User: The target is an FHA domain-containing protein from Nocardioides lijunqiniae, or possibly one domain of it: MSTISIQSPTGTWASEQPRTFRVGREADNDIVAVEPTVSRRHAEIRAAGDGWEVVDLGSTHGTRVDGQPVRQALLSGTTTLSFGAQDEALTLRVTVTGAVAPPPPPPPSAPMAGFPPSPQVPQGPPAPPVPAYPQAPPVGAT

The starting design is an 83-residue minibinder: SGALERALEAIARDKVDFMRNFRAIQRKNYERFLEALRDDKSGDPERRRAIIRAYLERVRQAARYVFGRMRARSERRLRAALQ

In silico complex, binder last:
């Protein structure tokens, strides 16, 4: 089972076990949104096989993964999820890491002459180091 | 005027919704903080101090975010009413 980490402006969540994180404006969601363009029951971030997915529950203004509208999407690596209208959306940073084999070594390199520069997308700060919850207590811990 | 009065009524409704959800967010943060304290079996004061500091920072961060979003929406409504 891959590990999920979810960062919101109001809290953080993580899990190594299958579960569902409910996203929406209703107070009983796991990730409670304040943005009025987020539906009361907007989306779920949930286990899908050994991985994780986001599923839009028929929201009014939609769900996006890295800017692309989706009804359902598998999550891998680091992605940005947004819920609601773009000018007033809740934005989450989600990181999925698995217990997979280490990535393959880079190929033996020829010199990098002539390659285009890296995209000018600002990287967010590095993820906080483990342990997973140096901040607010995790949901579901005893 | 009618436009301004409608904007003020909408701001008041927004505030009720924002504050309800802000209270829910802070309640969840507090509950998770209590769970972290309860689950810490180390007896280590440094771990307990880190848990407390993380909670206090989470509370501050959530408040800054929520009140910032609420102010931004109120400002948009007032600007539209003064159009």
């Amino acid at each position: 089972m891959s590990t999920i980490s979810i960062q919101s402006p109001t809290g953080t969540w993580a899990s190594e076990q299958p579960r569902t994180f409910r996203v929406g404006r209703e107070a009983d969601n796991d990730i409670v949104a304040v943005e009025p363009t987020v539906s009361r029951r907007h989306a779920e971030i949930r286990a899908a096989g050994d991985g994780w997915e986001v599923v839009d529950l028929g929201s009014t203004h939609g769900t996006r993964v890295d800017g692309q509208p989706v009804r359902q999407a598998l999550l891998s690596g680091t992605t940005t999820l947004s819920f609601g209208a773009q000018d007033e959306a809740l934005t989450l940073r989600v990181t999925v890491t698995g217990a997979v084999a280490p990535p393959p070594p880079p190929p033996p390199s020829a010199p990098m002459a002539g390659f285009p520069p890296s995209p000018q997308v600002p990287q967010g700060p590095p993820a906080p180091p483990v342990p997973a919850y140096p901040q607010a207590p995790p949901v579901g811990a005893t | 005027s009618g436009a301004l009065e409608r904007a003020l009524e909408a701001i008041a409704r927004d505030k009720v919704d924002f504050m309800r959800n802000f209270r829910a967010i802070q309640r969840k943060n507090y509950e998770r903080f209590l769970e972290a304290l309860r689950d810490d079996k180390s007896g280590d004061p440094e771990r307990r101090r880190a848990i407390i500091r993380a909670y206090l920072e989470r509370v501050r961060q959530a408040a800054r975010y929520v009140f910032g979003r609420m102010r931004a929406r109120s400002e948009r409504r007032l600007r539209a009413a003064l159009q």

Where do they meet?

Expert: Two binder helices lie across target strands and loops. Helix 1 covers the target's T10 to W13, A27, N29 and V32 to P36. Helix 2 reaches the target's P9 to G11, V34 to P36, E88 and A89. All structures and outcomes here are computed, not measured, and real binding may differ.

User: Each step changes the parent, the best binder so far. What does Q61W/Y65M do?

Expert: It is a large predicted loss, with no reliable placement on the target. The parent's Y65 rests against target P9, T10 and E35 and hydrogen-bonds to that glutamate, while Q61 only grazes target S8 and P9. Losing the tyrosine is a plausible cause, though the bulky tryptophan may contribute.

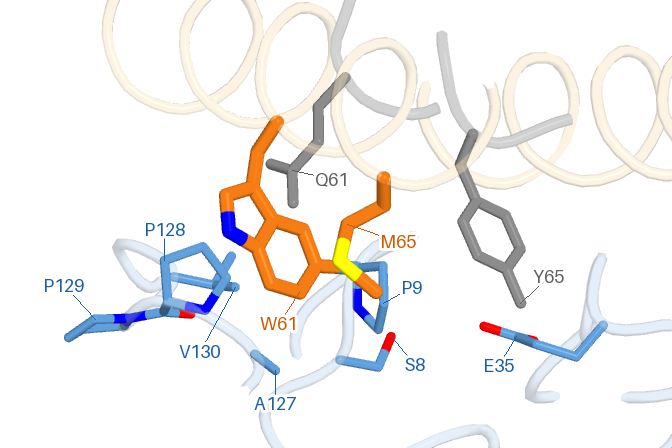
Q61W/Y65M near target S8, P9 and E35, with old side chains gray, new ones orange and target residues blue. Here and below, any dashes link polar atoms that lie close in one sampled model; the text counts only contacts that most of the models share.

User: And F18H/N29G?

Expert: This is a poorer predicted binder. In helix 1, histidine keeps F18's contact with target V34 but loses P36, and glycine gives up N29's hydrogen bond to the target's T10 backbone. The binder moves, and its R58 leaves target G11. Either change could be responsible.

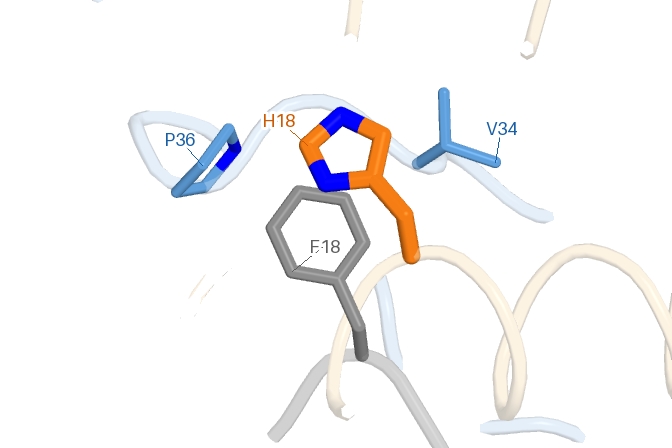
F18H beside target V34 and P36.

User: What about N21L/R58G?

Expert: That is a predicted gain and becomes the parent. N21 hydrogen-bonds to the backbone of target R25 and A33; leucine instead lies against target R25 and E26 while still touching V32 and V34. Glycine drops R58's contact with target G11, and as the binder resettles, its R73 stops leaning on target E88. Leucine may suit the nonpolar valines, but neither change is tested alone.

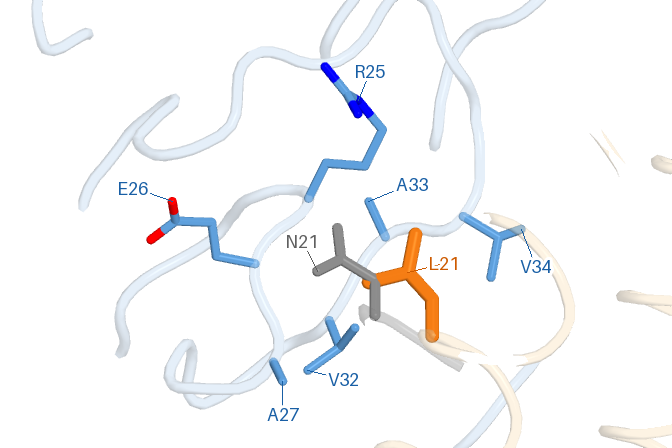
N21L among target R25, E26, V32 and V34.

User: How does I25A/Q61N fare?

Expert: It is computed to be strongly unfavorable. I25 sits against target T10 and V32, which alanine hardly reaches, probably leaving a gap. Position 61 trades a glancing contact with target P9 for one with Y133. In the altered pose, binder L21 loses target E26, and binder K28 loses target V32 and its bond to the A27 backbone.

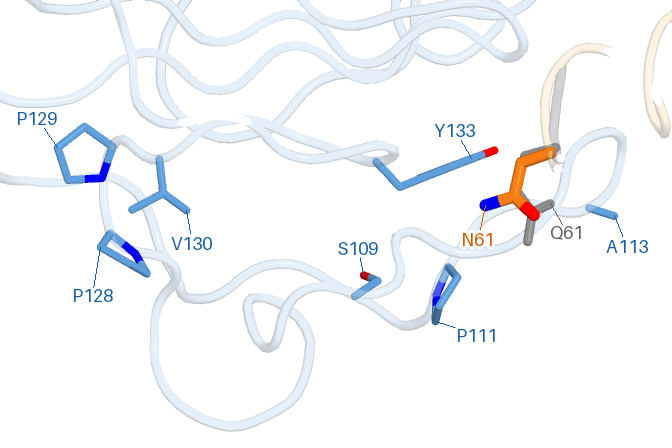
Q61N with target P128, P129, V130 and Y133.

User: What happens with K15M/A24V/E35Q/E57A?

Expert: It gives a better predicted binder, so all four changes carry forward. A24 touches target A27, and the larger valine reaches V32 too. The other three positions have no stable target contact before or after. The binder adjusts, its R73 settling against target E88 again and its L21 leaving target E26 and V32. Valine filling nonpolar space is a reasonable explanation, though not an isolated one.

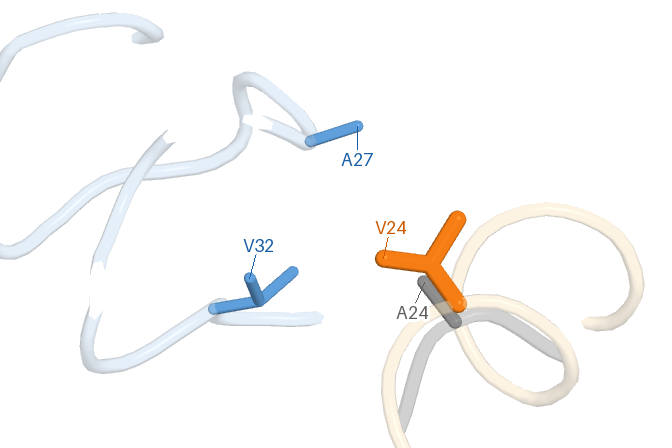
A24V beside target A27 and V32.

User: And L21V/K28S/R32L/L34K?

Expert: The result is a much poorer predicted binder, in a different pose. Binder K28 hydrogen-bonds to the backbone of target A27 and N29 and touches V32; binder R32 bonds to the target's T12 backbone and lies against W13. Serine and leucine keep none of this, suggesting that long hydrogen-bond donors matter here. V21 still meets target V34, and binder position 34 stays off the interface.

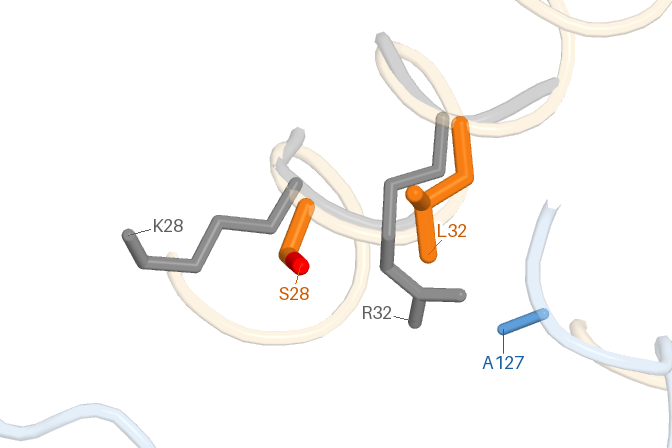
R32L and K28S with target A127, the old binder overlaid on the new pose.

User: What does A62P/R73L do?

Expert: It is a predicted loss. Proline keeps A62's contact with target T10 but may strain helix 2, since it lacks a backbone NH. L73 still touches target P36 but cannot form the arginine's salt bridge with E88. The binder also shifts, taking its F18 off target P36.

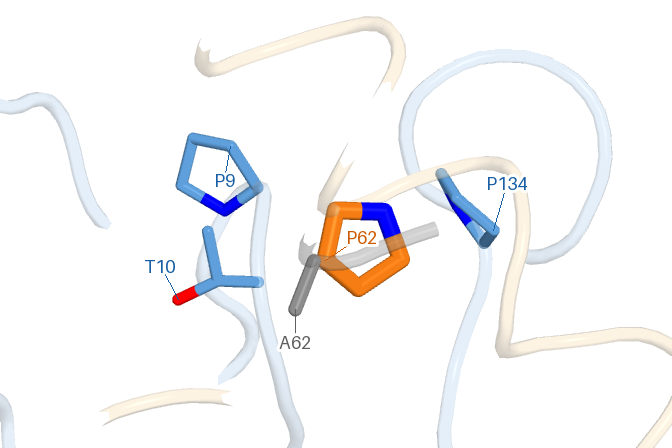
A62P near target P9 and T10.

User: How about F18R/L21M/F33L/R76N?

Expert: Together they are computed to be highly unfavorable. Charged R18 only brushes target V34, where phenylalanine covers V34 and P36, and N76 loses the salt bridge to target E88. M21 keeps target V34, and binder position 33 stays out of contact. The rearrangement brings binder Y65 onto target V34, but costs the contacts of binder A62 with target T10, R69 with the A89 backbone and R73 with E88.

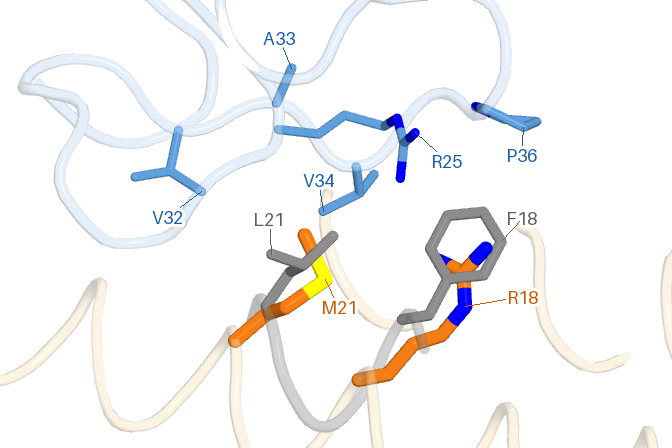
L21M and F18R near target V32, V34 and P36.

User: And A36R/A57E?

Expert: Predicted binding is about the same, so the parent stays. Neither alanine has a lasting target contact. With some movement of the binder, R36 skims target T12 and E57 meets P134 in the target's proline-rich tail. These peripheral contacts appear to add little.

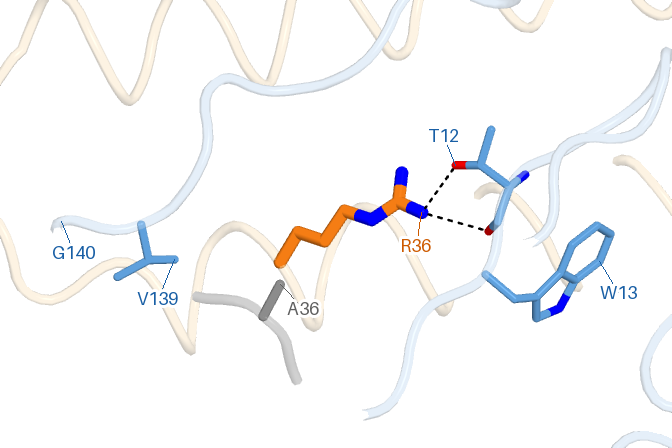
A36R near target T12 and W13.

User: What comes of Y55L/Y65M?

Expert: A large predicted loss, and the binder can no longer be placed with confidence. Y55 does not engage the target, whereas Y65 spans target P9, T10 and E35. Methionine has neither its ring nor its hydroxyl, which points toward position 65, although Y55 could be supporting the binder's fold.

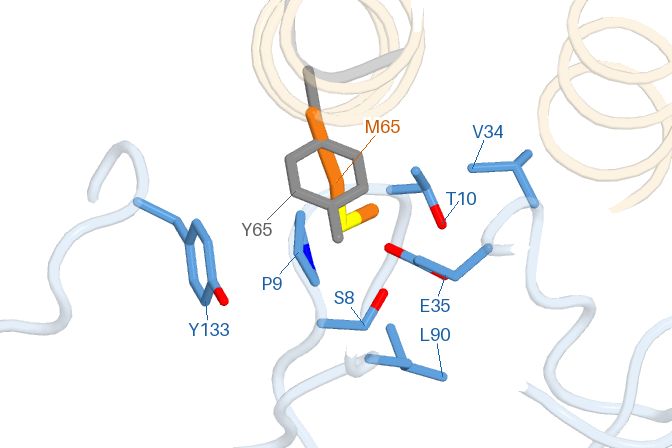
Y65M near target P9, T10 and E35, the variant overlaid on the earlier pose.

User: What about N29L/R32S/Q61E/Y65I?

Expert: This is a far poorer predicted binder, with no dependable binding mode. The parent's N29, R32 and Y65 hydrogen-bond to the target's T10 backbone, T12 backbone and E35 respectively, while Q61 just brushes target P9. Leucine and isoleucine side chains cannot make such bonds and serine is probably too short, but the blame cannot be apportioned.

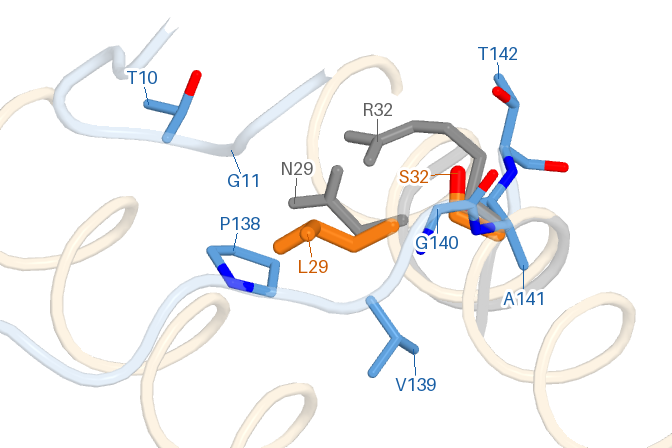
R32S and N29L near target T10 and G11, the variant overlaid on the earlier pose.

User: And F18D/K28R?

Expert: The pair brings a large predicted loss. Aspartate scarcely meets target V34 and leaves P36, a nonpolar patch that seems ill suited to charge. R28 keeps the lysine's bonds to the target's A27 and N29 backbone but loses V32. As the binder repositions, its R69 loses the target's A89 backbone and its R73 loses the E88 salt bridge.

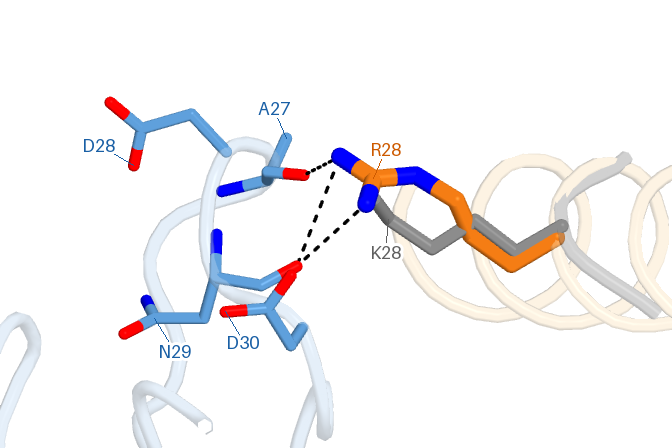
K28R beside target A27, D28 and N29, the old binder overlaid on the new pose.

User: How does R27N/E31P/R64H/R76E turn out?

Expert: It is computed to be very unfavorable. R76E replaces a salt bridge with a negative charge close to target E88, which should repel it. The other positions stay clear of the target, though P31 may distort helix 1. Binder Y65 gains target V34 in the new pose, but binder F18, I25 and R73 lose their close contacts with target P36, V32 and E88 respectively.

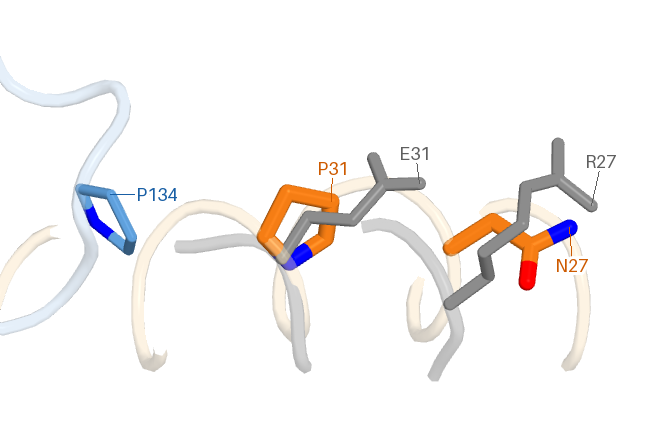
E31P and R27N with target P134, the old binder overlaid on the new pose.

User: What does R27T/Q61W/Y65F/R76H give?

Expert: A much poorer predicted binder, whose position is uncertain. Phenylalanine keeps Y65's ring but lacks the hydroxyl that bonds to target E35, and mostly neutral histidine is a weak substitute for R76 opposite target E88. The parent's R27 makes no target contact, and its Q61 very little. The hydroxyl may matter, but with four changes that remains an inference.

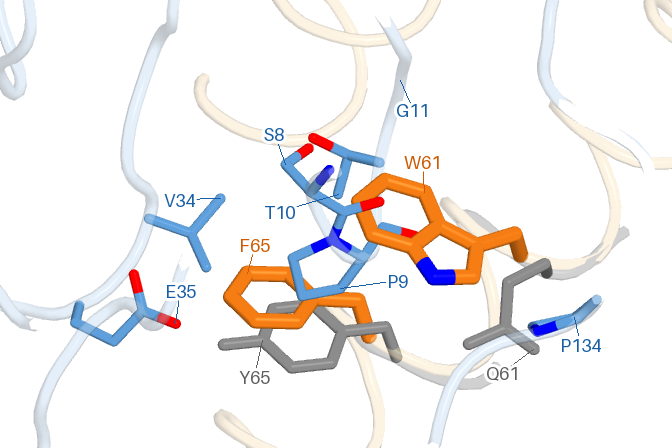
Q61W and Y65F near target P9, T10 and E35, the variant overlaid on the earlier pose.

User: And A36P/I51A?

Expert: That is a large predicted loss. Neither position holds the target before or after, so direct contacts don't explain it; proline and the smaller alanine may disturb the fold. The binder moves, its N29 and A62 losing target T10 and its V66 losing target V34. Binder Y65 picks up that valine, while binder R20 approaches the like-charged target R25.

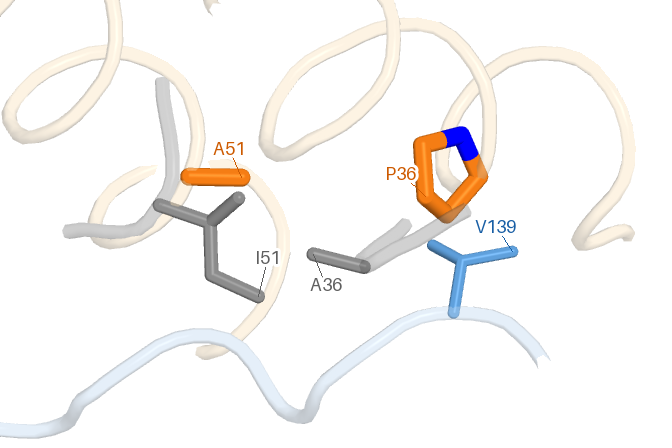
A36P and I51A with target V139, the old binder overlaid on the new pose.

User: What about I25L/K28I?

Expert: It is computed to be strongly unfavorable. L25 keeps target T10 and V32 and adds V34, but I28 only grazes target A27 and V32, without the lysine's hydrogen bonds. In the displaced binder, N29 and Y65 both lose contact with target T10. The extra nonpolar contact does not appear to make up for these losses.

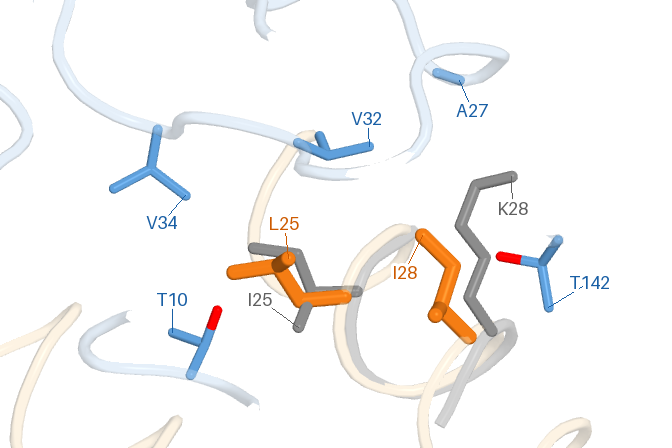
K28I and I25L near target T10, A27, V32 and V34, the old binder overlaid on the new pose.

User: Which design is best overall?

Expert: The one carrying N21L/R58G and K15M/A24V/E35Q/E57A is a far better predicted binder than the start, with a confidently modelled interface: SGALERALEAIARDMVDFMRLFRVIQRKNYERFLQALRDDKSGDPERRRAIIRAYLAGVRQAARYVFGRMRARSERRLRAALQ

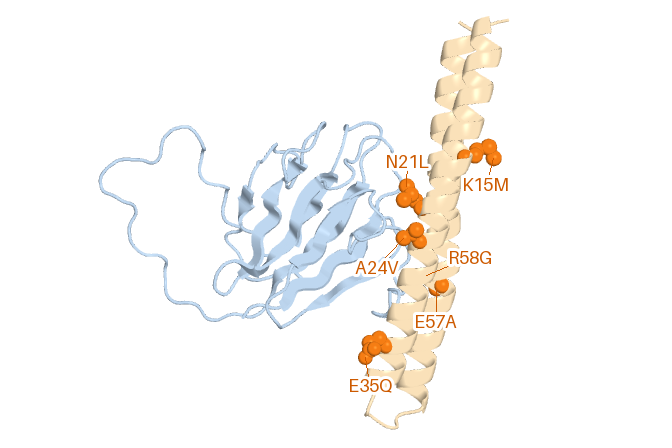
The final complex, with the target pale blue, the binder pale orange and side chains that differ from the start as orange spheres.

User: What does this target want from a binder?

Expert: The predictions favor nonpolar side chains over the target's A27, V32, V34 and P36, supplied by binder F18, L21, V24, I25 and V66, with small A62 against target T10. Around these, they favor hydrogen-bond donors facing the target's backbone: binder K28 to A27 and N29, binder N29 to T10, and binder R32 to T12.

On helix 2, they favor tyrosine at 65, since every design replacing it loses a reliable pose, and positive charge opposite the acidic residues: binder R69 with target E35, and binder R73 and R76 with target E88.

They disfavor polar or charged residues at binder position 18, a small residue at 25, negative charge near target E88, and proline in the helices. Because every step combines changes, each of these preferences is inferred rather than shown in isolation.